Substitutions in an antibody Fv against HxsD

The target is the His-Xaa-Ser system protein HxsD from Chlamydiota, possibly a single domain of it. Every structure here is computed, and every statement about binding rests on a prediction for the interface, not a measurement.

Target sequence: MKKTIKELEDNRLLLCLKKEVYTTEAIYASTYKFTKKCTIFIDPLDDQTLGIYFELKLASSNEELMIIAKDFCNELIEQQLRITLEKKFSNLKEVIVKQAFSPISNIKSYIKNE

Starting design: VH: QVQLQQSGAELVKPGASVKLSCKASGYTFTDYRIYWVKQRPGQGLEWIGEIFPEDDKTNFNEKFKSKATLTVDKSSSTAYMQLSSLTSEDSAVYYCTRYFPISYWGQGTLVTVSA VL: DIQMTQSPASLSVSVGETVTITCRASENIMGQLAWYQQKQGKSPQLLVYAASRLADGVPSRFSGSGSGTQYSLKINSLQSEDFGSYYCQHSVSIPRTFGGGTKLEIK

The two are predicted to dock like this:
Amino acid sequence: MKKTIKELEDNRLLLCLKKEVYTTEAIYASTYKFTKKCTIFIDPLDDQTLGIYFELKLASSNEELMIIAKDFCNELIEQQLRITLEKKFSNLKEVIVKQAFSPISNIKSYIKNE
Amino acid sequence: QVQLQQSGAELVKPGASVKLSCKASGYTFTDYRIYWVKQRPGQGLEWIGEIFPEDDKTNFNEKFKSKATLTVDKSSSTAYMQLSSLTSEDSAVYYCTRYFPISYWGQGTLVTVSA
Amino acid sequence: DIQMTQSPASLSVSVGETVTITCRASENIMGQLAWYQQKQGKSPQLLVYAASRLADGVPSRFSGSGSGTQYSLKINSLQSEDFGSYYCQHSVSIPRTFGGGTKLEIK
């Protein structure tokens, strides 16, 4: 668990992710770009850690697999940020819509939902 | 080559405990989980639980959580399963496996619980 | 827990026939499904992982397919050594549940 990326036998690689940082939604959204080149498995390693296994569909080097895992990590950061901002933006959209169609006395309840 | 060698058959009395062993070779023991599977005579496979040798963390099927205890000895590359408070329902063949993504199976250990 | 419903429970066929065994999961298992073969008196052996990837040494007459909740194992041109029991298993969550099994017998 101390290593984020661990090389395995037979052109396989394990990426260890903390569940508190990365949601399942972000992880699934990130896998889509890579399923053409890799078989990807998501595995609960323990209560705090989710494992992402990568196996190249065509025989290749561990060097290529490491590049793919790093590109996946970058995609994951972008997807998690996107999802977080969409939730914040959705709350703001709801407040703006309710402010446009509701009395001023309702504004406090909408703002607390941020 | 990956090999999992299990301990020999056990004949035990109801209420006793038994400790089964699974000696691994041919790979880095701490890199892979070991899980255990129960098969009663003429019946299907039941997943019991698993242990990660690197940190001793376990996951269990809730059905077996009070029945089975999983441990490892890193120095001998051996996994253990202790079954407690044995009843006739515990009579089965027990397999250890190296998980994932390609599983390797031990030969199984027959446990017979008889008065 | 994810339940794995395997069908048929048993099947009586002749050498040379083609069979399909199915496995249904109660939830999406994202292709994280393995197939095992168990010959009488032996331990199970991996046939297929990741729904469709053949394990090393498995003959090409075996093939796995499926996605989501529906998966199949197909055996083309059965050989005498193919008779035995077959099990599916998912690996997406704890417990990693097996299907109930399919016994493949000689007609």

Binder residues carry H: or L: for the heavy or light chain and are numbered sequentially along each. Unprefixed residues belong to the target.

The starting design sits against the target's strands. H:Phe100, L:Gln32 and L:Ala50 gather around Phe41, while H:Arg33 and L:Arg96 form salt bridges with Asp43. H:Lys57 pairs with Asp46, and H:Asp31 and H:Glu54 with Lys6.

Candidate 1 has valine in place of H:Arg33, aspartate in place of H:Pro101 and methionine in place of L:Gln32. The arginine holds Asp43 and the Pro44 backbone, the proline touches Arg12, and the glutamine hydrogen-bonds to the Ile42 backbone. It ranks far worse than the start, with no reliable pose. Lost polar anchors are a plausible cause.

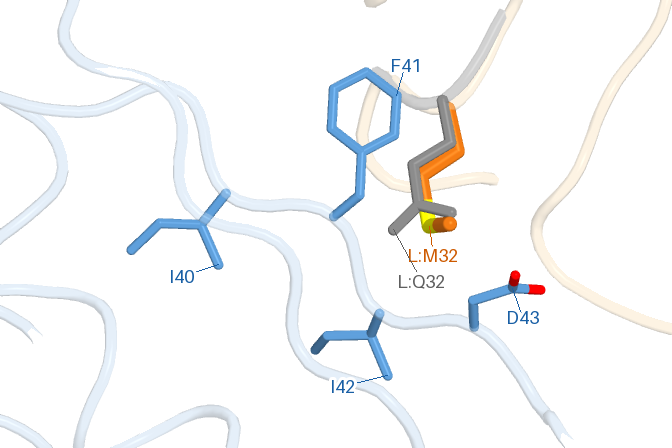
Methionine in place of L:Gln32, overlaid on the earlier pose near Phe41 and Ile42, with the old side chain gray, the new orange and target residues blue. These views use one predicted model apiece and draw its polar contacts as dashes; a bond that most other predictions lack is treated as absent in the text.

Candidate 2 puts aspartate in place of H:Glu54, which pairs with Lys6, and lysine in place of L:Met30, which rests on Tyr28. Predicted affinity increases, making this the current lead. Both contacts survive, the aspartate also touches Lys2, and H:Tyr32 gains a hydrogen bond to the Glu9 backbone as H:Arg33 loses its bond to Pro44. Either substitution could be responsible.

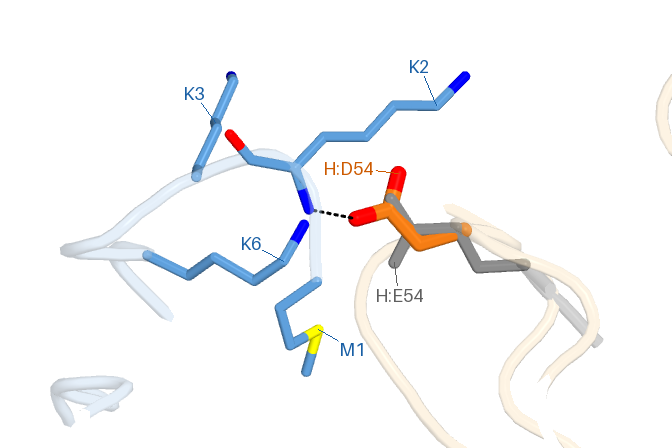
Aspartate in place of H:Glu54, with Lys2 and Lys6.

Candidate 3 carries proline in place of H:Arg98, a salt-bridge partner of Glu9, and threonine in place of L:Tyr49, a framework residue that touches Phe41 and hydrogen-bonds to Arg12 and Glu55. It is predicted to bind far worse and cannot be placed confidently. Proline removes the charge, and threonine may be too short for those bonds.

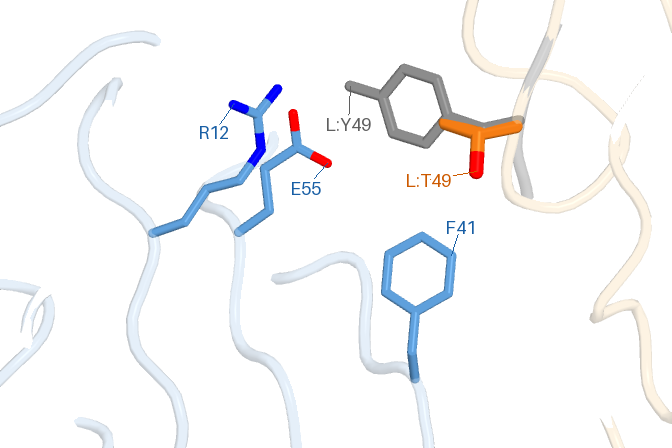
Threonine in place of L:Tyr49, overlaid on the earlier pose beside Arg12, Phe41 and Glu55.

Candidate 4 tries arginine in place of H:Lys57, the partner of Asp46, and phenylalanine in place of L:Tyr49, which bonds to Arg12 and Glu55. Predicted affinity decreases sharply, and the pose is uncertain. Because arginine keeps the charge, the missing tyrosine hydroxyl is the likelier cause, though it is not tested alone.

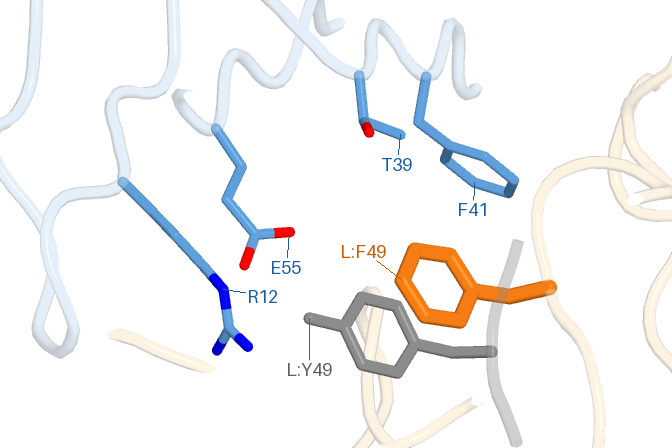
Phenylalanine in place of L:Tyr49, with Arg12, Phe41 and Glu55.

Candidate 5 has lysine in place of that same L:Tyr49 and leucine in place of L:Arg96, which pairs with Asp43. It ranks far worse, without a dependable pose. Leucine cannot keep the salt bridge, and lysine may be repelled by Arg12.

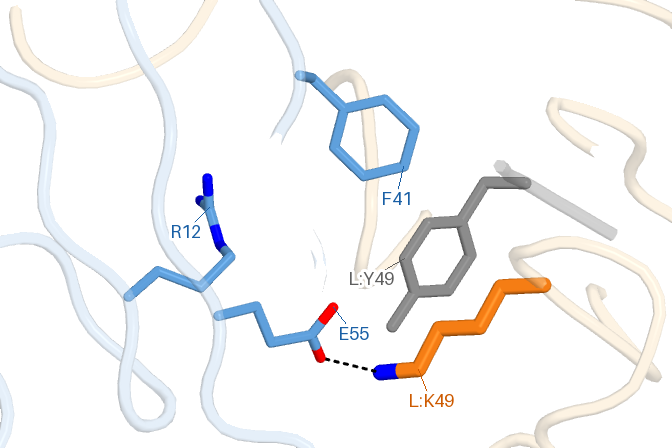
Lysine in place of L:Tyr49, with Arg12, Phe41 and Glu55.

Candidate 6 puts threonine in place of L:Ser93 and leucine in place of L:Ile94, CDR-L3 residues that only graze Pro44. It ranks better and becomes the current lead. The threonine stays peripheral, but the leucine settles against Pro44, suggesting that its branching fits the ring better. Elsewhere, H:Asp54 packs against Lys6, and H:Asp55 no longer lies near the like-charged Asp46.

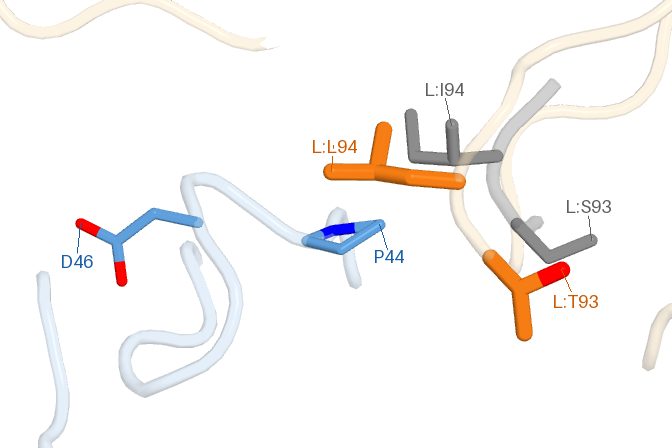
Leucine in place of L:Ile94 and threonine in place of L:Ser93, with Pro44 and Asp46.

Candidate 7 brings arginine in place of L:Gln32, which lies against Phe41 and Ile42, and isoleucine in place of L:Thr93, at the edge of Pro44. It is predicted to bind far worse. Arginine keeps the Ile42 contacts but loses Phe41, and the pose shifts, taking H:Tyr32 off Leu8 and Glu9, and H:Phe52 off Lys6. The longer, charged side chain may fit poorly here.

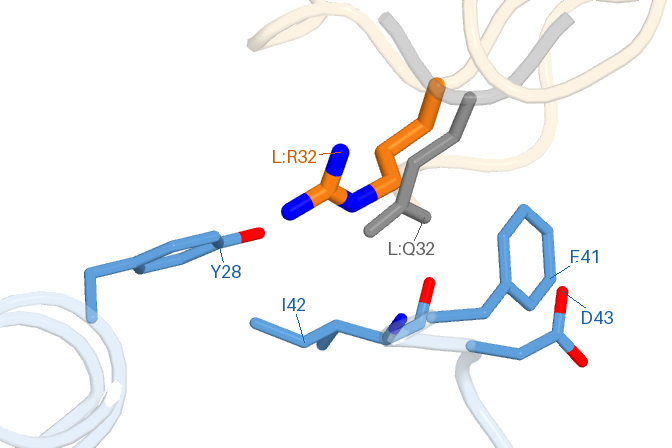
Arginine in place of L:Gln32, with Tyr28, Phe41 and Ile42.

Candidate 8 has tyrosine in place of both H:Lys57 and H:Pro101, and phenylalanine in place of L:Ala50. The old residues meet Asp46, Arg12 and Phe41, respectively. Predicted affinity decreases greatly. H:Tyr101 reaches Phe41, Tyr53 and Glu55, and L:Phe50 touches Thr39, but H:Phe100 loses Phe41 and H:Tyr57 meets Asp46 without a salt bridge. The added rings may displace better interactions.

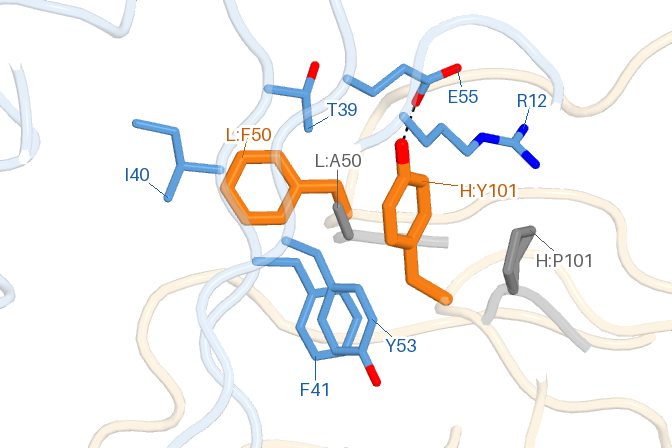
Tyrosine in place of H:Pro101 and phenylalanine in place of L:Ala50, with Thr39, Phe41, Tyr53 and Glu55.

Candidate 9 puts isoleucine in place of H:Tyr99, which brushes Asp43. It also restores methionine in place of L:Lys30, on Tyr28, and isoleucine in place of L:Leu94, on Pro44. The combination ranks far worse and yields no trustworthy pose. The reversions may undo earlier gains, or the tyrosine may matter more than its slight contact suggests.

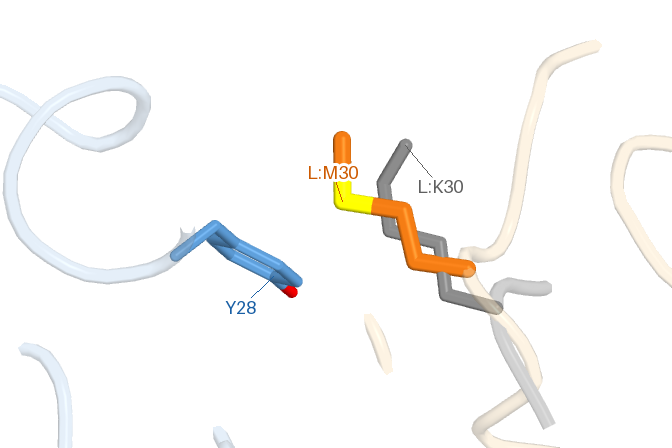
Methionine in place of L:Lys30, with Tyr28.

Candidate 10 carries glycine in place of H:Asp31, which touches Leu8, and aspartate in place of H:Asn59, which hydrogen-bonds to the Leu45 backbone. It is predicted to bind far worse, and its placement is unresolved. Aspartate lacks the amide's hydrogen-bond donor and may be repelled by Asp46.

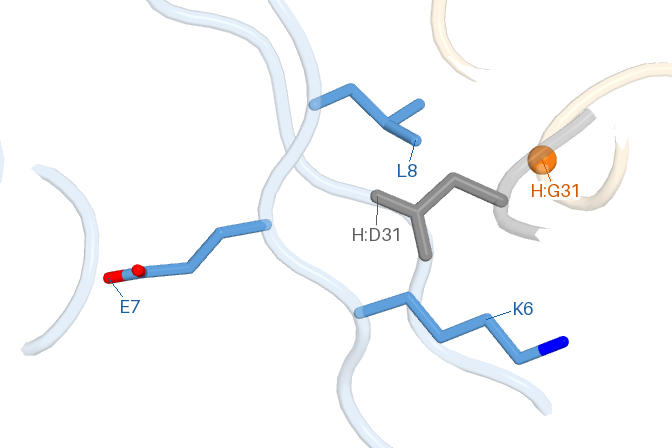
Glycine in place of H:Asp31, with Lys6, Glu7 and Leu8.

Candidate 11 tries aspartate in place of H:Pro101, against Arg12, and tyrosine in place of L:Thr93, which scarcely reaches Pro44. A large decrease in predicted affinity follows, with no reliable pose. Although aspartate could in principle pair with Arg12, every candidate replacing this proline ranks far worse, so it may help shape CDR-H3.

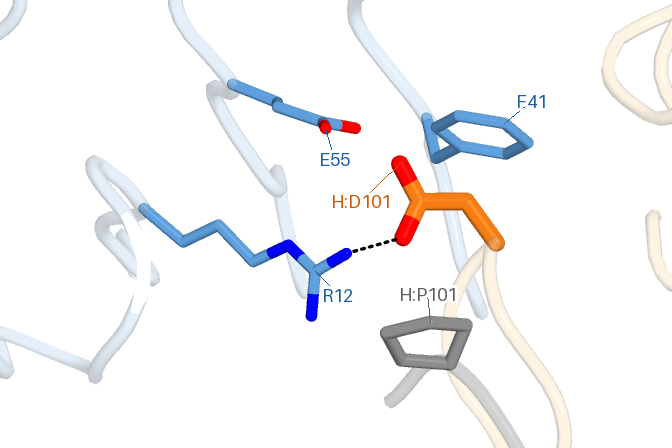
Aspartate in place of H:Pro101, with Arg12, Phe41 and Glu55.

Candidate 12 has lysine in place of H:Thr28, proline in place of H:Phe100 and glutamate in place of L:Thr93. The threonines skim Glu9 and Pro44, respectively, and the phenylalanine lies on Phe41 and Tyr53. It is predicted to bind better and becomes the current lead. H:Lys28 packs against Glu9 and bonds to it through its own backbone, H:Pro100 keeps both aromatic partners, and L:Glu93 stays peripheral. H:Asp31 takes over the Glu9 backbone bond from H:Tyr32, which now bonds to Arg12. A better seated CDR-H1 may explain the gain, but no substitution is isolated.

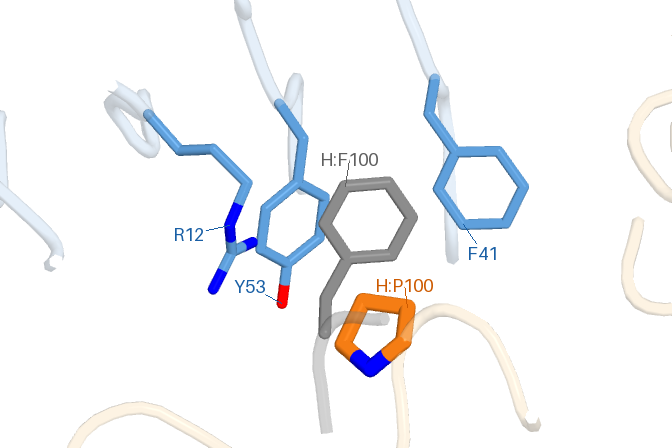
Proline in place of H:Phe100, with Arg12, Phe41 and Tyr53.

Candidate 13 puts glycine in place of H:Asn59, which contacts Leu45 and Asp46, and phenylalanine in place of L:Leu94, which covers Pro44 and Asp46. It ranks far worse, and no convincing pose emerges. Glycine probably forfeits the bond to Leu45, and the ring may be too bulky.

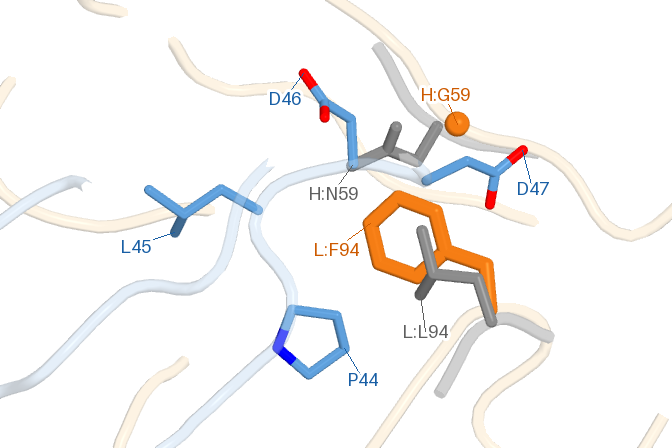
Phenylalanine in place of L:Leu94 and glycine in place of H:Asn59, overlaid on the earlier pose near Pro44, Leu45 and Asp46.

Candidate 14 combines glycine in place of H:Asp31, lysine in place of H:Arg33 and aspartate in place of L:Val92. The old aspartate meets Leu8 and Glu9, the arginine bonds to Asp43, Pro44 and Tyr53, and the valine grazes Tyr28 and Pro44. Predicted affinity is about unchanged, so the current lead stays. H:Lys33 keeps only the Asp43 salt bridge, and L:Asp92 remains marginal. A backbone bond from H:Gly31 to Arg12 and a salt bridge from H:Asp55 to Lys6 may offset the losses. Glycine's tolerance here points toward H:Asp59 as the problem in candidate 10.

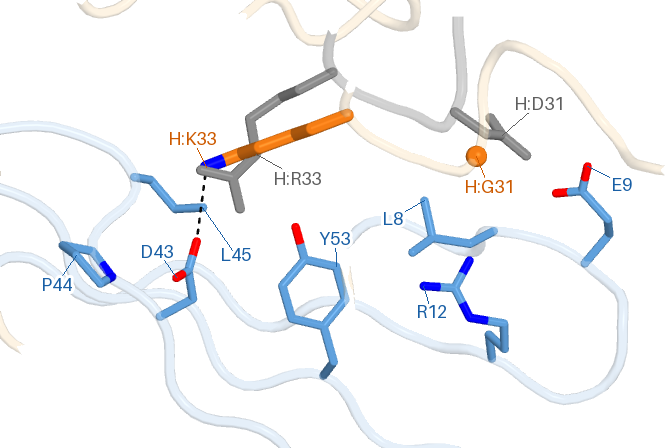
Lysine in place of H:Arg33 and glycine in place of H:Asp31, with Glu9, Arg12, Asp43 and Tyr53.

Candidate 15 has lysine in place of H:Arg33, on Asp43, Pro44 and Tyr53, and serine in place of H:Lys57, on Leu45 and Asp46. It adds threonine in place of L:Tyr49, which now lacks a consistent target contact. It ranks worse. H:Lys33 keeps Asp43 and L:Thr49 touches Phe41, but H:Ser57 makes no lasting contact. Since candidate 14 tolerates the lysine, the lost Asp46 salt bridge is a likely cause.

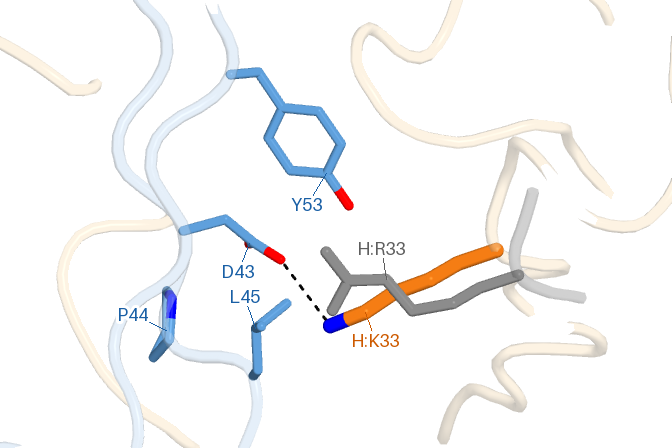
Lysine in place of H:Arg33, with Asp43, Pro44 and Tyr53.

The best design overall is candidate 12, which ranks far better than the start and has a moderately confident predicted interface. It carries H:Lys28, H:Asp54, H:Pro100, L:Lys30, L:Glu93 and L:Leu94.

Final design: VH: QVQLQQSGAELVKPGASVKLSCKASGYKFTDYRIYWVKQRPGQGLEWIGEIFPDDDKTNFNEKFKSKATLTVDKSSSTAYMQLSSLTSEDSAVYYCTRYPPISYWGQGTLVTVSA VL: DIQMTQSPASLSVSVGETVTITCRASENIKGQLAWYQQKQGKSPQLLVYAASRLADGVPSRFSGSGSGTQYSLKINSLQSEDFGSYYCQHSVELPRTFGGGTKLEIK

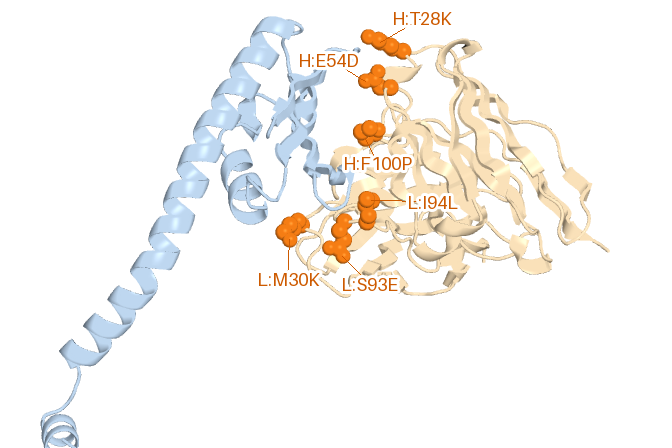
The final complex, with the target pale blue, the binder pale orange and side chains that differ from the start as orange spheres.

Because substitutions always come in groups, preferences at single positions remain inferences. The predictions favor matched charges: H:Arg33 and L:Arg96 at Asp43, H:Lys57 at Asp46, and H:Asp54 at Lys6. They favor neutral amides at L:Gln32 and H:Asn59 for the backbone of Ile42 and Leu45, with CDR-H1 hydrogen-bonding to Glu9 and Arg12. Packing comes from H:Tyr99 and H:Pro100 on Phe41, L:Lys30 on Tyr28 and L:Leu94 on Pro44. The predictions also lean toward keeping H:Pro101 and L:Tyr49, and against removing the positive charges facing Asp43 and Asp46, swapping the amides for charged groups, or crowding Phe41 and Pro44 with extra aromatic rings.